# Reshaping a minibinder against a Chloroflexota MPN domain protein

A tryptophan on a loop is the landmark of this site on the MPN domain-containing protein from a Chloroflexota bacterium. Nearby, a target helix presents proline, histidine, isoleucine and arginine side chains to a 78-residue minibinder.

Target: MKIRRSAMETIEAHGAEGYPDEICGIMLGTQAEHVVTEVHRARNIIVERSRDRYEIDPRDHIRIQREADSKGLDILGYYHSHPDHPAQASRFDTERAWAGYVYVIVSIAEGKPVDANAFVAEEDGGPFRSEPLEVS

Starting binder: GLTADERRKARKAQHFMRYVLRVAREDLIDRERRMRRHGASDQERANIERLRRIIDQMEAAMRRGDQEAVFDLYLEIP

Predicted starting complex, target first:
Amino acid sequence: MKIRRSAMETIEAHGAEGYPDEICGIMLGTQAEHVVTEVHRARNIIVERSRDRYEIDPRDHIRIQREADSKGLDILGYYHSHPDHPAQASRFDTERAWAGYVYVIVSIAEGKPVDANAFVAEEDGGPFRSEPLEVS
Amino acid sequence: GLTADERRKARKAQHFMRYVLRVAREDLIDRERRMRRHGASDQERANIERLRRIIDQMEAAMRRGDQEAVFDLYLEIP
């Protein structure tokens, strides 16, 4: 997957700003080009401290889906942060994944973005395989 | 038959409808737990009954594949 530099910078800024909490959002682009051209922050509805859980607020997801439709864009996938943990999918991340999306995980070490990886699920619930992530 | 693109879009719509319905059902369970522990006002009881009806309507909309109806119903949750 390719991702526009401005979009990747937005993901990294969101992760840094939200540290030490897990943050999440939605990645838009065209399915034909498989390029993320913009991203939208979403609220994580997990309010109590759960180090292994995030859920995108459905109100944000609905709003962003409708905005994407009006622009002729597709939801290509989702992103979230791992504060003080590697940019690797947990079992929880994998079990909740849907086939047909790309999942970007950004590692935020002591408030700073230090790594990012992309994954795709072979089927709903995994397993994940790594997908090359190219910033341009 | 359907193109690969059309199948992908249909699958994505189905994923999202299932997700939204699951969150609505969990919201209902949480409200019912709070009511059992602390009681509920007349308004809170009315909101729980309305949420039950919304969930029934979302299930029907999902069975007919009507994603926009599922969206509108979720946004009506009190």

Every structure and binding outcome here is a computational prediction, not a measurement. Each step changes the best design so far, the parent sequence, and is compared with it.

## Step 1: H15L+F71D

With H15L+F71D, predicted binding rises. On the binder's first helix, Leu15 still packs against target Trp98 but gives up histidine's hydrogen bond to Asp124, while binder Arg11 gains one to the target's Ala99 backbone. On the third helix, Asp71 keeps phenylalanine's contact with target Ile62 but not Arg66. Both changes carry forward, with the credit unresolved.

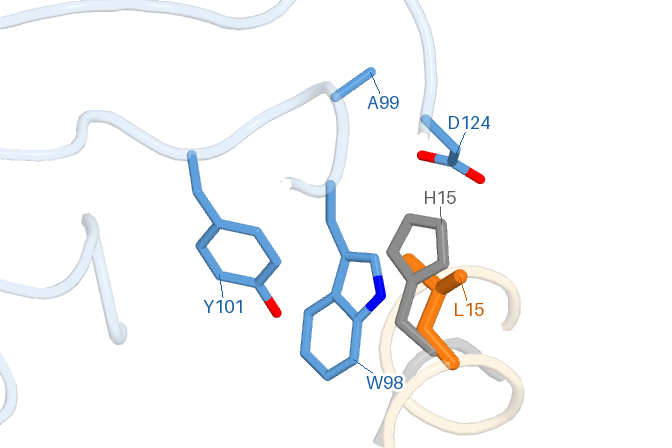
H15L beside target Trp98, Ala99 and Asp124, with the old side chain gray, the new one orange and target residues blue. Each close-up shows one of several predicted models, with close polar atoms joined by dashes; some don't hold up in repeat predictions, and the text doesn't count them.

## Step 2: R11V+R22N+D71M

The binder bearing R11V+R22N+D71M is predicted to engage far less tightly than the parent sequence. Binder Arg11 and Arg22 formed salt bridges with target Asp124 and Glu55, respectively, and neither replacement makes steady contact. Met71 adds packing against target Arg66, apparently too little to compensate.

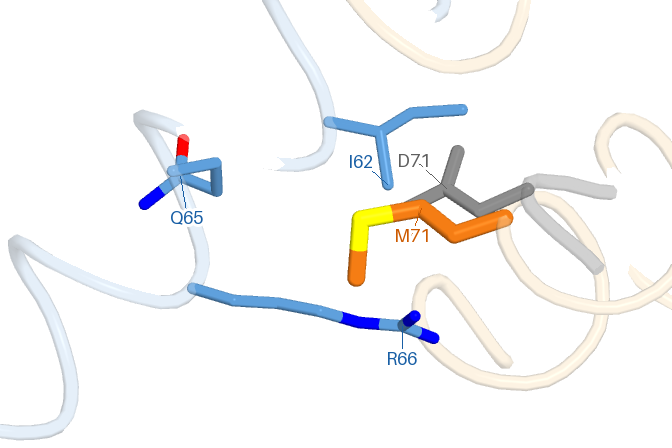
D71M beside target Ile62, Gln65 and Arg66.

## Step 3: R11L+V23A+D71L

Put simply, R11L+V23A+D71L makes the modelled binder stick far less tightly. Leu11 loses arginine's bonds, the smaller Ala23 no longer reaches target Ile45, and binder Arg22 loses its salt bridge. Leu71 adds contact with target Arg66, but again extra packing seems a poor trade for charge pairs.

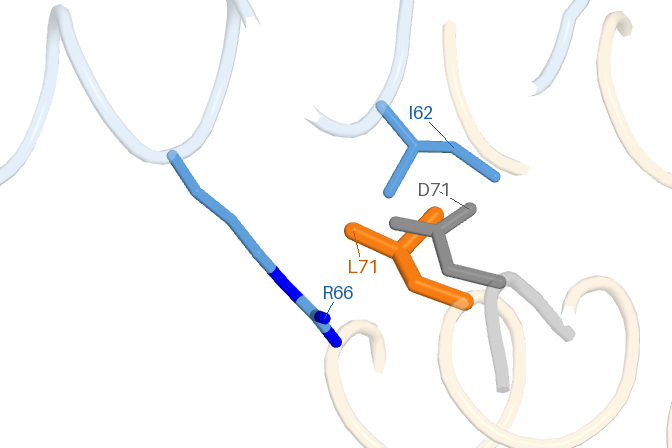
D71L beside target Ile62 and Arg66.

## Step 4: R11M+R22W+E68D

The takeaway for R11M+R22W+E68D is that predicted binding deteriorates. Met11 finds no steady partner, and Trp22 lies against target Glu55 without a charge to pair with it. Binder position 68 only grazes target Arg66 either way, so the lost arginines are the likelier cause.

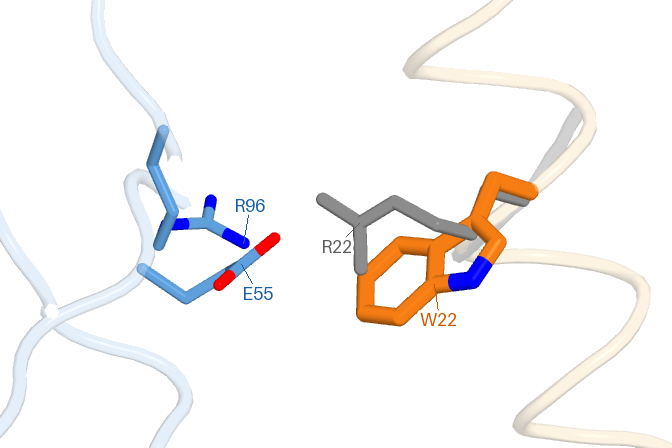
R22W beside target Glu55 and Arg96.

## Step 5: L15I+D71N

The binder receives L15I+D71N, and the computed outcome is essentially no change. Ile15 meets target Trp98 as leucine did, and Asn71 meets target Ile62 as aspartate did, suggesting that the charge at 71 is dispensable. The parent sequence stays.

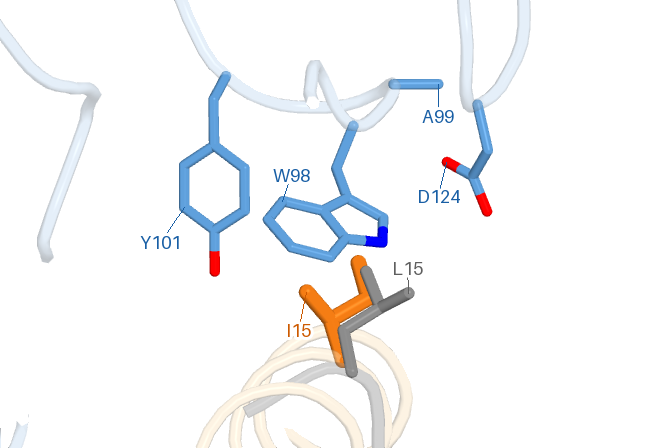
L15I beside target Trp98, Ala99, Tyr101 and Asp124.

## Step 6: K12F+Y74H

Predicted affinity after K12F+Y74H is reduced. Phe12 extends lysine's contact with target Tyr101 to His61 and Trp98, but neighbouring Arg11 loses its backbone partner. On the binder's third helix, Tyr74 covered target Pro58, Arg59 and Ile62, whereas the smaller His74 reaches only the proline. Either loss could matter.

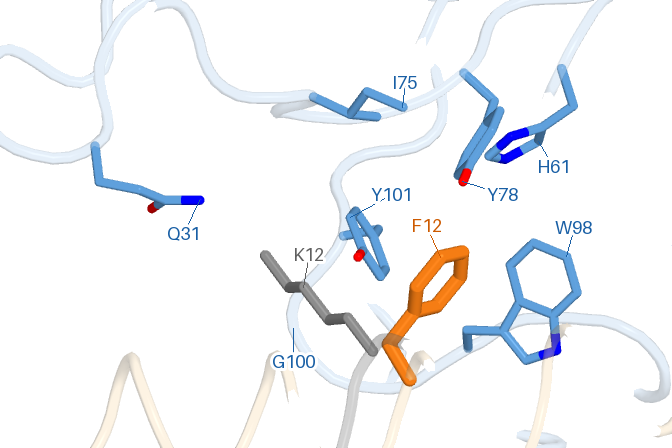
K12F beside target His61, Trp98 and Tyr101.

## Step 7: Y19E+D72G

With Y19E+D72G, predicted binding drops sharply, and no reliable bound arrangement emerges. Binder Tyr19 had packed against target Glu55, Pro58 and Trp98 and hydrogen-bonded to the Ile56 backbone. Glutamate would replace that ring with a negative charge near Glu55. Glycine also removes binder Asp72's salt bridge to target Arg66 and may destabilize the helix.

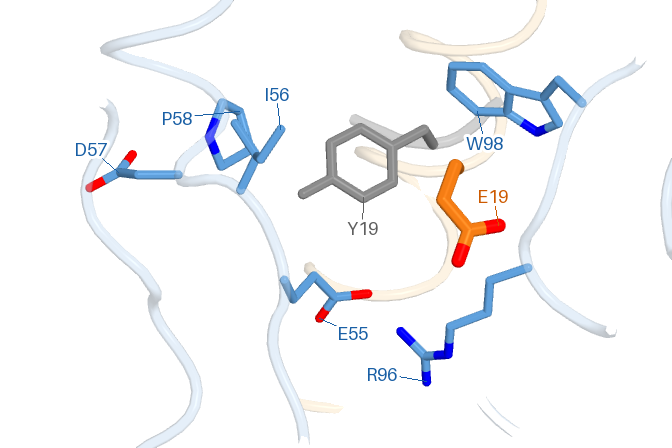
Y19E laid onto the earlier design's pose, beside target Glu55, Ile56, Pro58 and Trp98.

## Step 8: Y19H+Y74I

The binder bearing Y19H+Y74I is expected to engage far less tightly than the parent sequence. His19 hydrogen-bonds to target Glu55 and still touches Trp98, but loses Pro58 and the Ile56 backbone. Ile74 keeps target Pro58 and Ile62, trading packing on Arg59 for a backbone hydrogen bond. The shorter side chains probably fill these spaces less well than tyrosines.

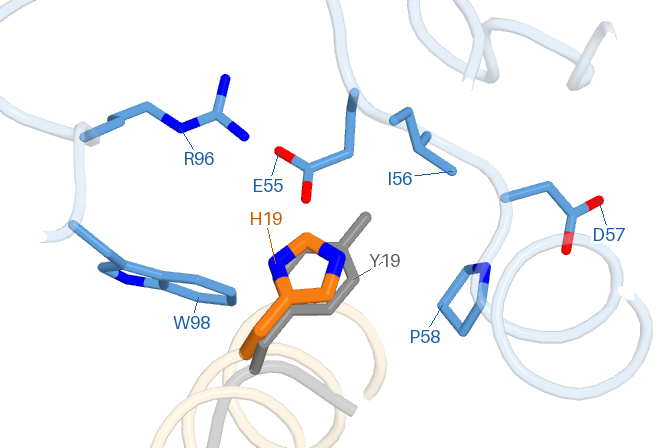
Y19H beside target Glu55, Ile56, Pro58 and Trp98.

## Step 9: K12V+V23L+D71I

In short, K12V+V23L+D71I is predicted to loosen the binder's hold greatly. Val12 adds contact with target Trp98, Leu23 loses Ile45, and Ile71 stays on Ile62. The damage may be indirect: binder Tyr19 leaves target Trp98 and swaps its Ile56 hydrogen bond for one to Glu55, while Arg22's salt bridge disappears.

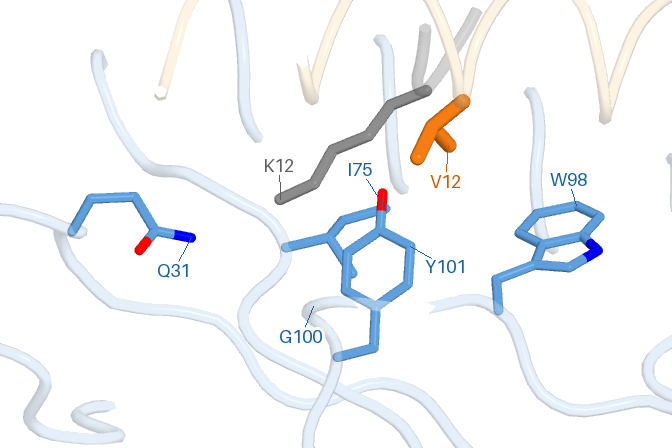
K12V beside target Trp98, Gly100 and Tyr101.

## Step 10: F16V+V20Y+R37E

For F16V+V20Y+R37E, the upshot is that predicted binding improves. Binder Val20 only brushed target Pro58, but Tyr20 packs against Pro58, His61 and Ile62 and hydrogen-bonds to His61. One helical turn away, Val16 keeps target His61 and exchanges Ile62 for Trp98, plausibly making room for the new ring. Binder position 37 has no steady target contact before or after. No change is tested alone, and all three enter the parent sequence.

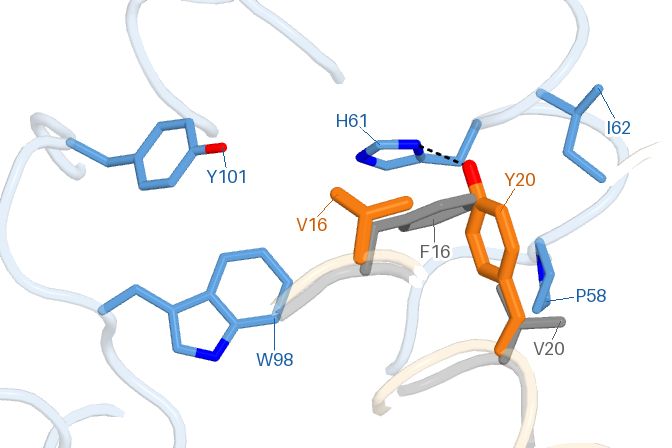
F16V and V20Y beside target Pro58, His61, Ile62 and Trp98.

## Step 11: Y19F+L75D

The next changes are Y19F+L75D, and the computed outcome is a steep decline. Phe19 still packs well but lacks the hydroxyl to bond with the target's Ile56 backbone. Asp75 trades leucine's contacts with target Arg59 and Ile62 for a salt bridge to Arg66. The binder shifts on the target, suggesting that one or both original residues help hold it in register.

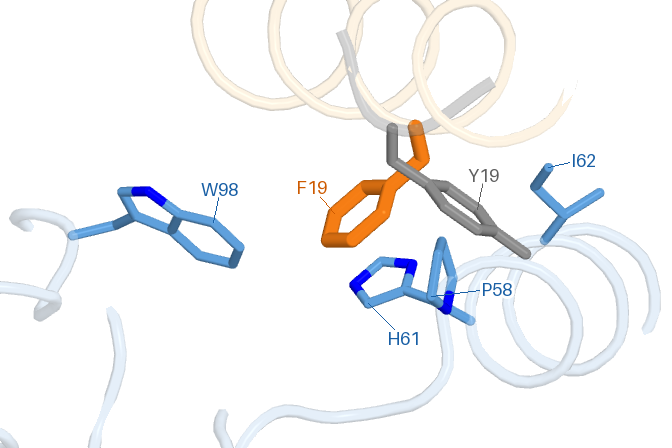
Y19F beside target Pro58, His61, Ile62 and Trp98, with the old binder laid onto the new pose.

## Step 12: L15Q+V16A

Modelled affinity after L15Q+V16A is about unchanged. Gln15 stays on target Trp98 and adds hydrogen bonds to Asp124 and the Ala99 backbone, while Ala16 all but loses His61 and Trp98. The gain and loss may cancel, and neither change is kept.

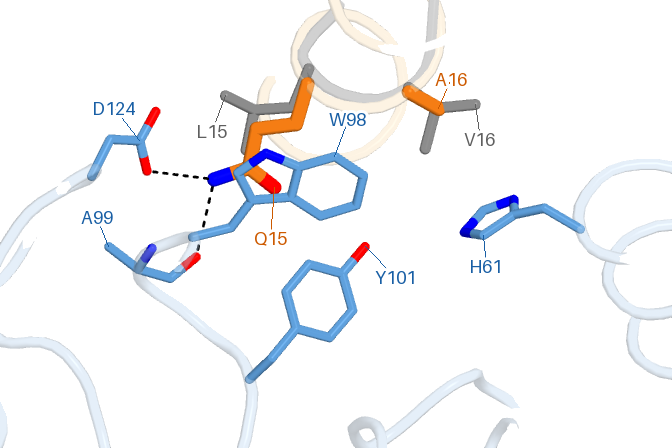
L15Q and V16A beside target His61, Trp98, Ala99 and Asp124.

## Step 13: R11L+V23W

With R11L+V23W, predicted binding drops. Trp23 keeps valine's contacts with target Glu55 and Pro58 and adds Ile45 and Ile46. Leu11, however, forfeits the bonds to target Ala99 and Asp124. Every variant replacing Arg11 has fared worse, which implicates that loss without clearing the tryptophan.

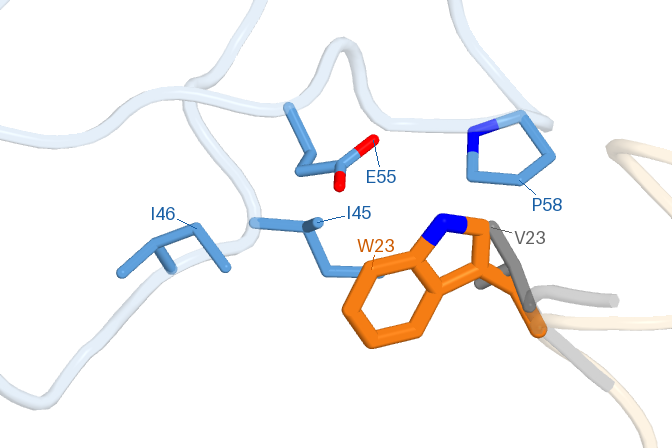
V23W beside target Ile45, Ile46, Glu55 and Pro58.

## Step 14: R8Y+L15F

The binder bearing R8Y+L15F is predicted to engage about as tightly as the parent sequence, which stays. Tyr8 adds a hydrogen bond to arginine's old partner, target Gln31, and reaches Trp98. Phe15 spreads over target Ala97, Trp98 and Tyr101. Binder Val16 and Tyr19 lose Trp98, however, so the packing seems merely redistributed.

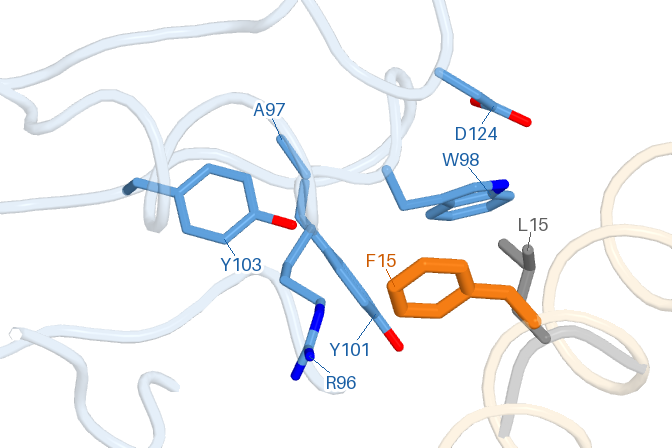
L15F beside target Ala97, Trp98 and Tyr101.

## Step 15: R22E+V23R+L75D

Put plainly, R22E+V23R+L75D weakens the predicted grip. Arg23 takes over the salt bridge to target Glu55, and Glu22 makes no steady contact. Binder Tyr19 loses target Pro58 and His61, while Asp75 again abandons Arg59 and Ile62 for Arg66. The new charge pairs apparently cannot replace that packing.

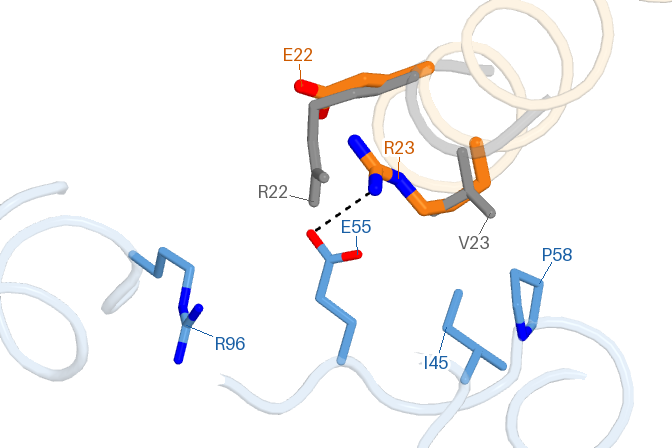
V23R and R22E beside target Glu55, Pro58 and Arg96.

## Step 16: K12M+Y19E+D71N

The verdict on K12M+Y19E+D71N is that predicted binding deteriorates badly, leaving no trustworthy placement of the binder. Methionine lacks the amine with which Lys12 could bond to the target's Gly100 backbone. Asn71 was tolerated earlier, whereas both Glu19 variants lose a dependable pose, making Y19E the main suspect.

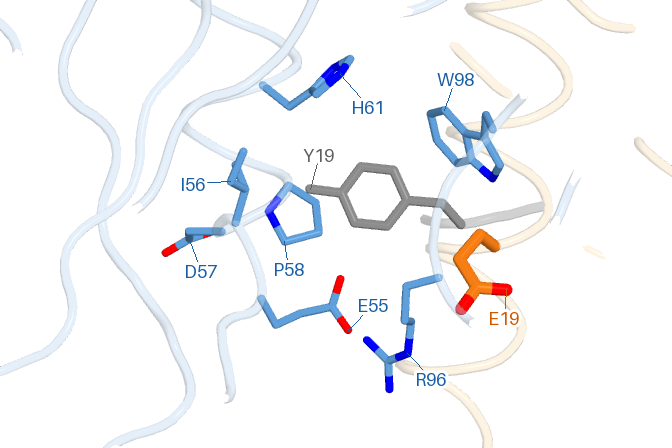
Y19E laid onto the earlier design's pose, beside target Glu55, Ile56, Pro58, His61 and Trp98.

## The resulting design

The best design comes from step 10 and carries H15L+F16V+V20Y+R37E+F71D. Its predicted binding is far better than the starting binder's, and its interface is modelled with confidence.

Final binder: GLTADERRKARKAQLVMRYYLRVAREDLIDRERRMREHGASDQERANIERLRRIIDQMEAAMRRGDQEAVDDLYLEIP

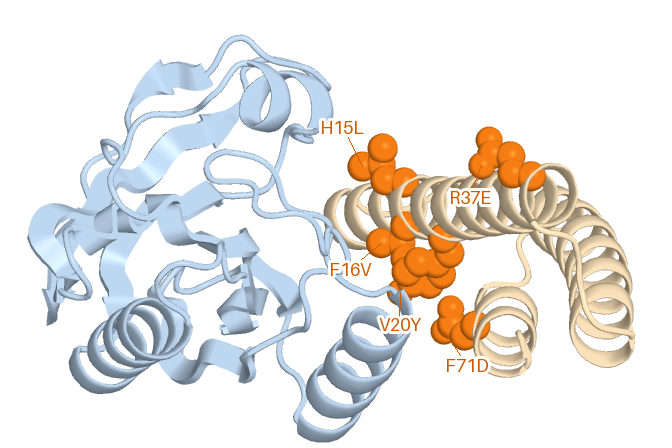
The final complex, with the target pale blue, the binder pale orange and side chains that differ from the start as orange spheres.

## What this target wants

The predictions favor an aromatic core with polar anchors, though grouped changes make each assignment an inference. Binder Tyr19 is central, packing against target Pro58, His61 and Trp98 while bonding to the Ile56 backbone. Tyr20, paired with a small residue at 16, covers target His61 and Ile62. Tyr74 and Leu75 add packing against target Arg59 and Ile62.

Around that core, the predictions favor binder Arg11 for target Asp124 and Ala99, Lys12 for Gly100 and Tyr101, and Arg22 for Glu55. Valine remains the best-supported choice at binder position 23. Position 15 accepts aliphatic, aromatic or polar side chains against target Trp98, and 71 accepts aspartate or asparagine.

The changes to avoid are replacing Tyr19, especially with an acid, shrinking Tyr74, putting aspartate at 75, and trading the binder's basic anchors for hydrophobic bulk. At this site, extra contact alone does not reliably improve predicted binding.